# Side-chain choices in a nanobody against a Variovorax DUF4224 protein

The target is a DUF4224 domain-containing protein from Variovorax: MPMTLLNRLCCAQLPLKIDDQSDIEKCDVLRAAQLIEADLPPVLHQRGRTVYSGQATVMRVTAKGQFAAKQHR

The starting binder is a nanobody (VHH) of 118 residues: QVQLVESGGGLVQAGGSLRLSCAASGFISSIAIIAWFRRAPGKEREFVAAIMLSTGSTFYTDSVKGRFTISRDHAKNTVSLQMNSLRPEDTAVYYCATRLLSTLDIYWGQGTRVTVSA

Predicted starting complex, target first:
Amino acid sequence: MPMTLLNRLCCAQLPLKIDDQSDIEKCDVLRAAQLIEADLPPVLHQRGRTVYSGQATVMRVTAKGQFAAKQHR
Amino acid sequence: QVQLVESGGGLVQAGGSLRLSCAASGFISSIAIIAWFRRAPGKEREFVAAIMLSTGSTFYTDSVKGRFTISRDHAKNTVSLQMNSLRPEDTAVYYCATRLLSTLDIYWGQGTRVTVSA
Repeated sequence: MPMTLLNRLCCAQLPLKIDDQSDIEKCDVLRAAQLIEADLPPVLHQRGRTVYSGQATVMRVTAKGQFAAKQHR
Repeated sequence: QVQLVESGGGLVQAGGSLRLSCAASGFISSIAIIAWFRRAPGKEREFVAAIMLSTGSTFYTDSVKGRFTISRDHAKNTVSLQMNSLRPEDTAVYYCATRLLSTLDIYWGQGTRVTVSA
């Protein structure tokens, strides 16, 4: 659930590097939702699959993201 | 240039169902994410659901989990949002948004209105 990650990010020291592919996907969604600012790694297409080629870096949680996290507790 | 067209909105009674569609056209090389957002009158736009087209992973906001299902039609560059057990608080303009693999930019559709009556 990307909202669980968002809550963790609100409490984390930022910037934070994210290595796990599933967590990078959640960062991608949270960024698209304008809830965080993050740098995403390049995406590679290998054997019909798309994978993140490195780490995501979460720079900050936006004001909108902090509000959304508070509503989820 | 990418264009997103939402369809399927309308008026429905509480407890009913609607199916929204998002069709992407224009300069489409590879779509990374298709997401649905909604804006209720007087409120900020909020995230509803997303699908990562590369992996098929789906994500939902808590208030719709178990009631809404996002899915992809592999033969068409379309994504659907099946909305079941609709409630009046689901009333909003629903927007489709996308991110392409080639850019971090987000592209937005014009929206489709959903009204859920008590």

The site centers on a target helix bearing acidic Glu25 and Asp28, basic Arg31, and nonpolar Val29, Ala32 and Ala33. Beside it, the target presents Leu40 in a loop and Val43, Thr50 and Tyr52 in strands. Numbering is sequential along each chain and follows no antibody scheme.

All complexes here are modelled, and all binding outcomes are predictions drawn from them, not measurements. Each step mutates the parent sequence, meaning the best design so far, and is compared with it. Only improvements are carried forward.

## CDR3 and CDR2 around the helix and strands

The first step is Leu104Asp in CDR3. The leucine lies against target Arg31 and Leu40, and its backbone hydrogen-bonds to Arg31. Once the mutation is made, the binder is predicted to hold the target more loosely. No reliable binding arrangement emerges. Aspartate might seem a good partner for arginine, but it probably cannot replace leucine's nonpolar packing.

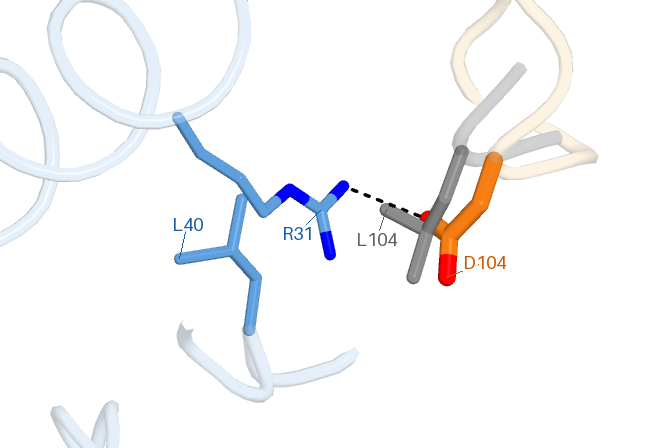
Leu104Asp, with the old side chain in gray, the new one in orange, and target Arg31 and Leu40 in blue. Throughout, dashed lines are the polar contacts of just the one model drawn; the text counts only contacts that most of the models share.

Ser54Glu changes a CDR2 serine that rests on target Thr50. Modelled with the target, this variant is seemingly a far weaker binder. Its placement is uncertain, but added negative charge may be unwelcome in a loop that faces target Glu25 and Asp28.

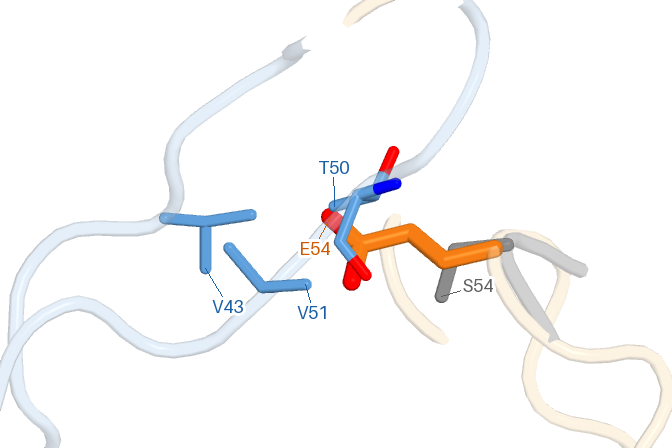
Ser54Glu laid onto the parent's pose, with target Val43, Thr50 and Val51.

Arg99Tyr replaces the CDR3 arginine that forms a salt bridge with target Asp28. Here is what it does to the binder: it lowers predicted affinity. The model gives no dependable complex, and the likely cause is that neutral tyrosine cannot supply the charge pairing.

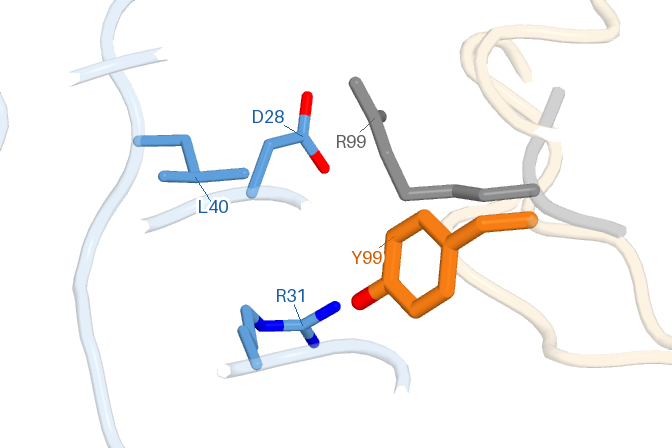
Arg99Tyr superimposed on the parent's pose, with target Asp28, Arg31 and Leu40.

Leu101Asn puts a polar amide where a CDR3 leucine touches target Val43. With this mutation in place, the binder is expected to bind more tightly, and the variant becomes the parent sequence. Asn101 still touches Val43, while target Met1 gains packing from binder Phe47 and a backbone-to-backbone hydrogen bond with binder Tyr60. The binder may settle a little differently, though the local contacts do not explain the gain.

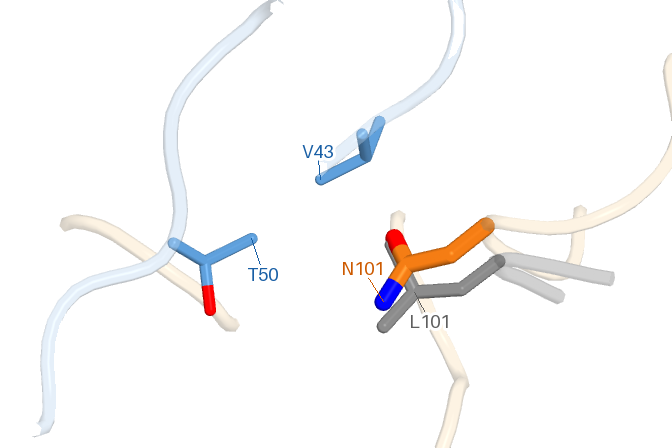
Leu101Asn beside target Val43 and Thr50.

## The helix face and its neighbors

Phe59Leu/Arg99Tyr alters two loops together. In CDR2, Phe59 covers target Pro2, Lys26 and Val29, while Arg99 in CDR3 pairs with target Asp28. The modelled variant appears to be a far weaker binder, and its position on the target is unresolved. Arg99Tyr is already unfavorable alone. Losing the broad aromatic ring may add to the cost, but this step does not isolate it.

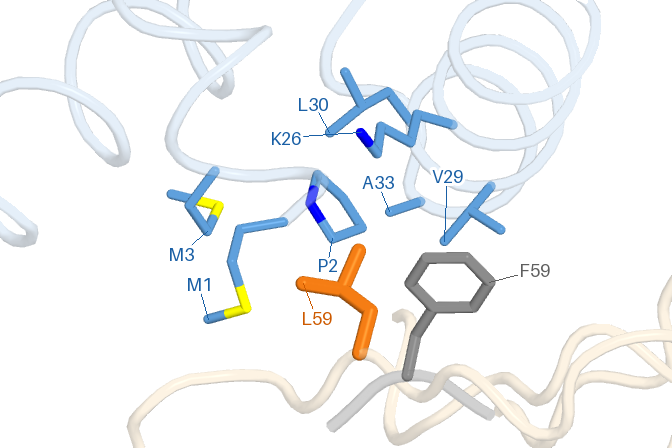
Phe59Leu among target residues including Pro2, Lys26 and Val29.

Ser57Lys replaces a CDR2 serine that hydrogen-bonds to target Glu25. Its effect is to lower predicted affinity sharply, leaving no trustworthy picture of the complex. Lysine could pair with glutamate in principle, but it is probably too long for a contact made by a short hydroxyl side chain.

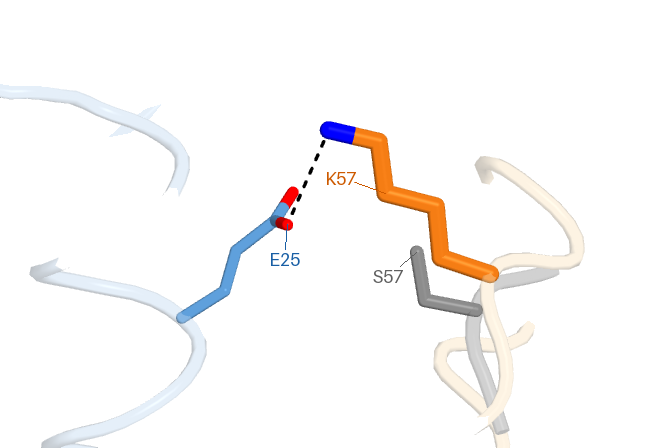
Ser57Lys next to target Glu25.

Thr55Arg/Asn101Val changes a CDR2 threonine hydrogen-bonded to target Glu25 and the CDR3 asparagine against target Val43. Once both are introduced, the binder is predicted to bind about as before, so neither is kept. Arg55 forms a salt bridge with Glu25, Val101 stays against Val43, and binder Phe37 gains contact with target Ala32. Each replacement may preserve its position's role, although opposing effects could also cancel.

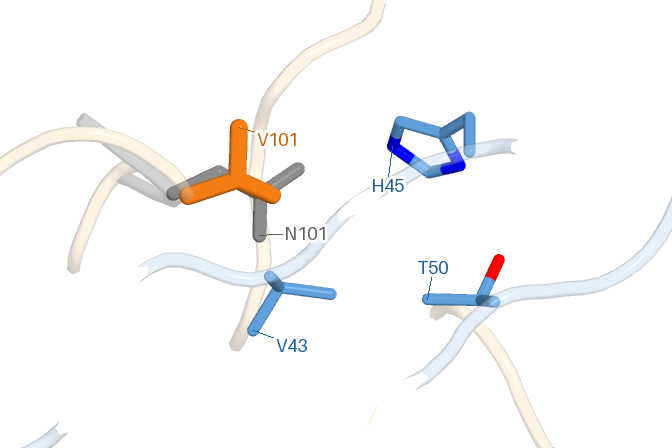
Asn101Val with target Val43, His45 and Thr50.

## CDR3 and CDR1 near target Leu40 and Val43

Leu104Tyr introduces an aromatic ring where leucine meets target Arg31 and Leu40. In the model, this variant is seemingly a much weaker binder, with no well-defined way of docking. Taken with the aspartate result, this suggests that the position needs a nonpolar side chain of limited size, and that tyrosine is too bulky.

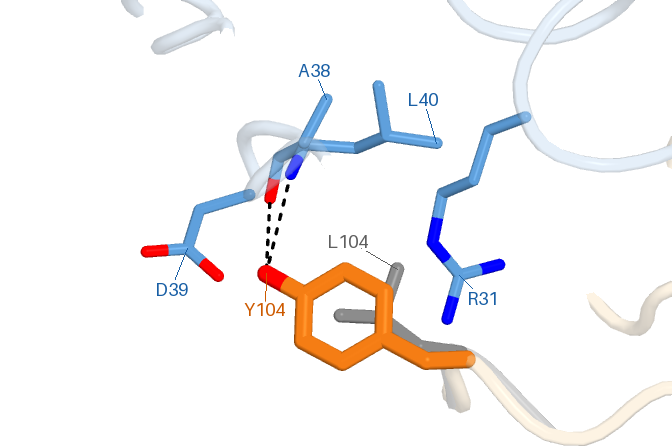
Leu104Tyr with target Arg31, Ala38, Asp39 and Leu40.

Ala32Val enlarges a binder CDR1 residue that has no consistent contact with the target. Here is what the mutation does: it greatly raises predicted affinity, and it joins Leu101Asn in the parent sequence. Val32 reaches target Val43, and binder Asn101 now hydrogen-bonds to the backbone of that same residue. The added methyl groups plausibly fill a gap and help steady CDR3 against the strand.

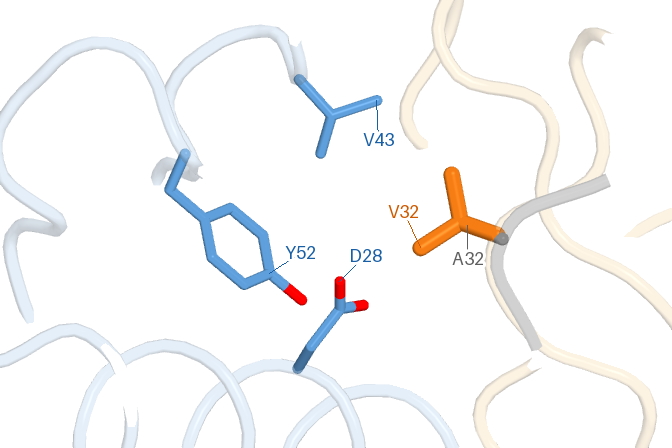
Binder Ala32Val with target Asp28, Val43 and Tyr52.

Arg99Gly removes a side chain that, in this parent, pairs with target Asp28, leans on target Leu40 and lies near the like charge of target Arg31. With glycine there, the binder is predicted to bind far more loosely, and it cannot be placed reliably. Any relief from repulsion is probably outweighed by the lost salt bridge and packing, and glycine may also loosen the loop.

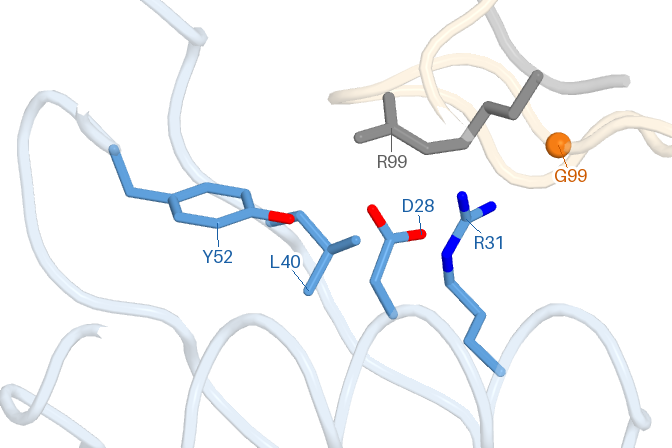
Arg99Gly with target Asp28, Arg31, Leu40 and Tyr52.

## Along the target helix from Glu25 to Ala32

Thr55Ser takes a methyl group from the threonine that hydrogen-bonds to target Glu25. Modelled in complex, the variant seems no different as a binder. Serine keeps the hydrogen bond, which suggests that the methyl contributes little.

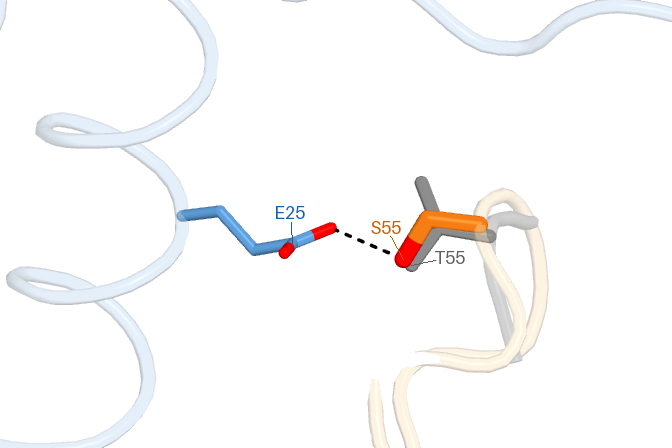
Thr55Ser beside target Glu25.

Leu104Asn swaps the leucine against target Arg31 and Leu40 for a polar residue of similar size. The mutation lowers computed affinity. Asn104 retains both the backbone hydrogen bond and the packing with Arg31, but no longer touches Leu40. That points to nonpolar contact with target Leu40 as part of leucine's value.

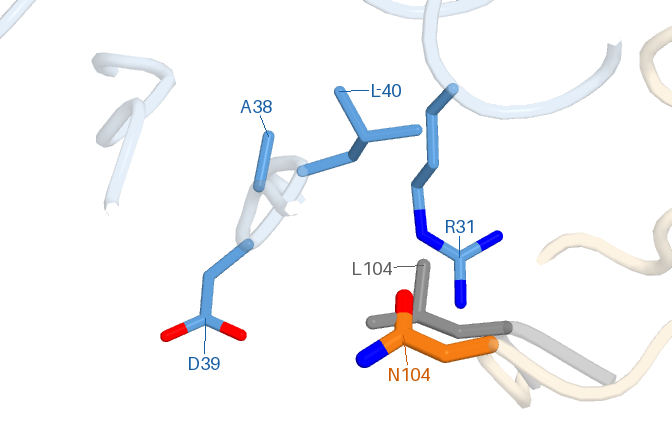
Leu104Asn with target Arg31, Ala38, Asp39 and Leu40.

Ile33Leu/Ile106Leu shifts the branch point of two side chains. Ile33 in CDR1 contacts target Val29, and Ile106 in CDR3 only grazes target Arg31. Once both are changed, the binder is predicted to bind more tightly, and the pair enters the parent sequence. Leu33 lies against target Asp28 and Leu106 against target Ala32. Binder Arg99 is no longer close to target Arg31, though it also loses contact with target Leu40. Better fit and less repulsion could both contribute, and neither mutation can be credited alone.

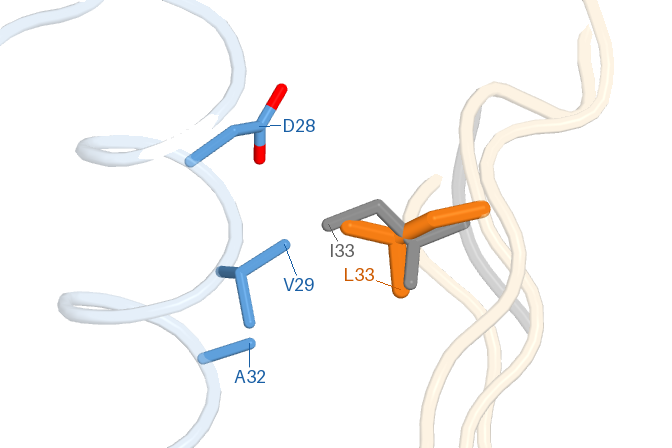
Ile33Leu with target Asp28, Val29 and Ala32.

Thr55Ser returns in this new parent, where threonine both hydrogen-bonds to target Glu25 and packs against it. The modelled variant appears to bind about as well as its parent. Serine holds only the hydrogen bond, so the extra packing seems dispensable. Threonine stays.

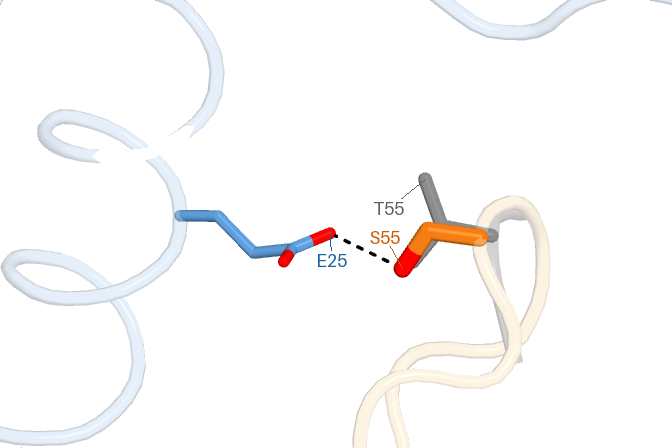
Thr55Ser and target Glu25 in the updated parent.

## The strands and the adjoining acidic patch

Asn101Ser shortens the residue that touches target Val43 and hydrogen-bonds to its backbone. The mutation leaves predicted affinity essentially unchanged. Ser101 keeps the packing without the hydrogen bond. Elsewhere, binder Ser54 bonds to the backbone of target Thr50, binder Phe59 reaches target Met1, and target Asp28 gains packing from binder Arg99 while losing it from binder Met52. These small shifts may offset one another.

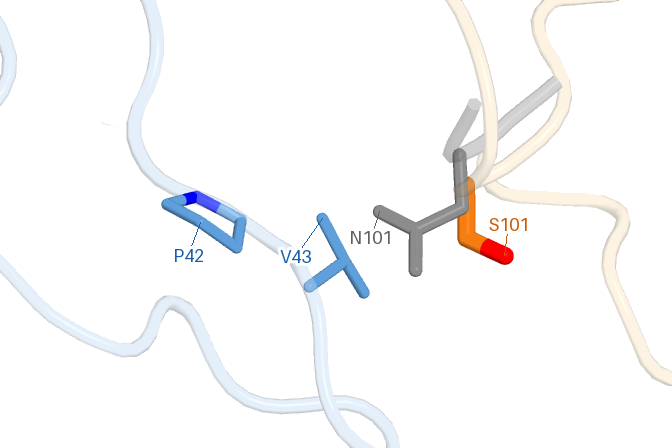
Asn101Ser with target Pro42 and Val43.

Ser29Arg lengthens a CDR1 residue that just brushes target His45. With arginine in place, the binder is expected to bind much as before. The new side chain finds no lasting partner on the target and probably faces solvent.

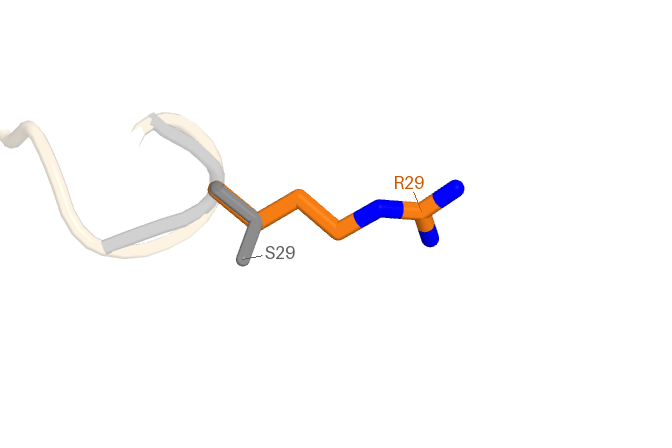
Ser29Arg, with no target residue near enough to draw.

Ser54His puts a ring where serine meets target Thr50. This variant, modelled with the target, is seemingly no stronger or weaker. His54 touches target Tyr52 as well as Thr50, without evident benefit. Since a larger residue fits, the earlier glutamate penalty more likely reflects charge than size.

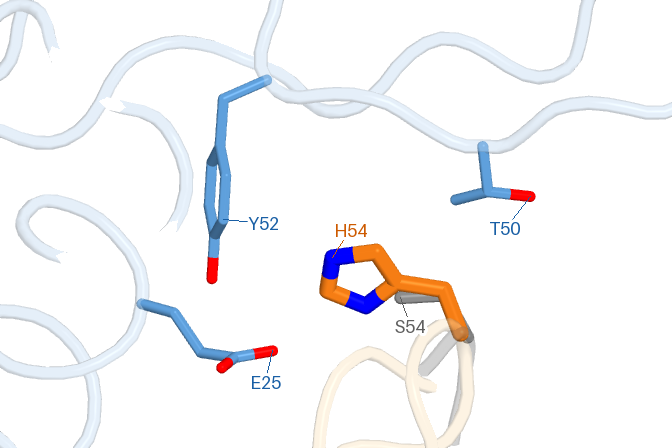
Ser54His with target Glu25, Thr50 and Tyr52.

Met52Arg brings a positive charge to a CDR2 position where methionine lies across target Glu25 and Asp28. Here is what it does: it lowers predicted affinity greatly. Arg52 forms salt bridges with both acids, hydrogen-bonds to target Tyr52, and packs against target Glu25, Val29 and Tyr52. However, binder Val32, Leu33 and Thr55 lose their packing against target Val43, Asp28 and Glu25, respectively. Arginine probably disturbs its neighbors, and stripping water from its charge may cost more than the new bonds repay.

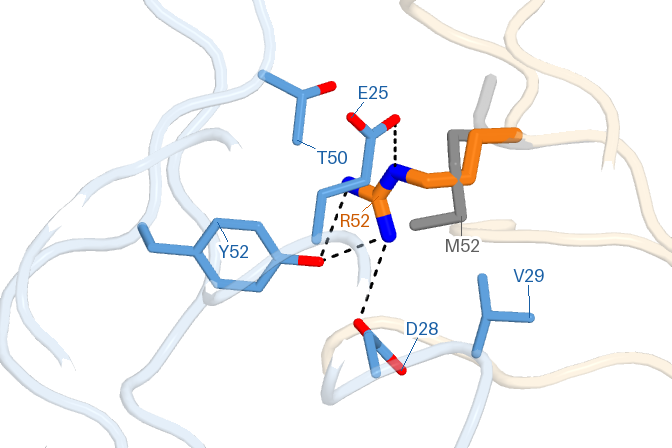
Met52Arg with target Glu25, Asp28, Val29, Thr50 and Tyr52.

## The interface as a whole

The best design overall carries Ala32Val/Ile33Leu/Leu101Asn/Ile106Leu and is predicted, with a confidently modelled interface, to bind far more tightly than the start.

Its sequence is: QVQLVESGGGLVQAGGSLRLSCAASGFISSIVLIAWFRRAPGKEREFVAAIMLSTGSTFYTDSVKGRFTISRDHAKNTVSLQMNSLRPEDTAVYYCATRLNSTLDLYWGQGTRVTVSA

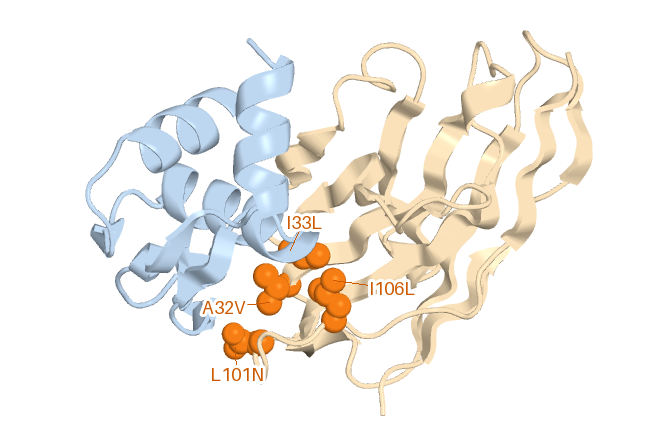
The final complex, with the target in pale blue, the binder in pale orange, and side chains that differ from the start as orange spheres.

At the acidic patch, the predictions favor binder Arg99 paired with target Asp28, a small hydrogen-bonding Ser57 at target Glu25, and uncharged Met52 across both acids. Binder position 55 also reaches Glu25 and accepts either threonine or serine.

Around this patch, they favor medium-sized nonpolar side chains: binder Leu104 against target Arg31 and Leu40, binder Val32 against target Val43, and leucines at binder positions 33 and 106, supported only as a pair. Binder Phe37, Phe47 and Phe59 cover the helix's nonpolar face, though none is tested alone. At binder position 101, asparagine is preferred to leucine, and serine does about as well as asparagine.

The predictions argue against losing binder Arg99, and against glutamate at binder position 54, lysine at 57, arginine at 52, and polar or bulky aromatic residues at 104. On this target, a complementary charge is expected to help only where the side chain carrying it also fits.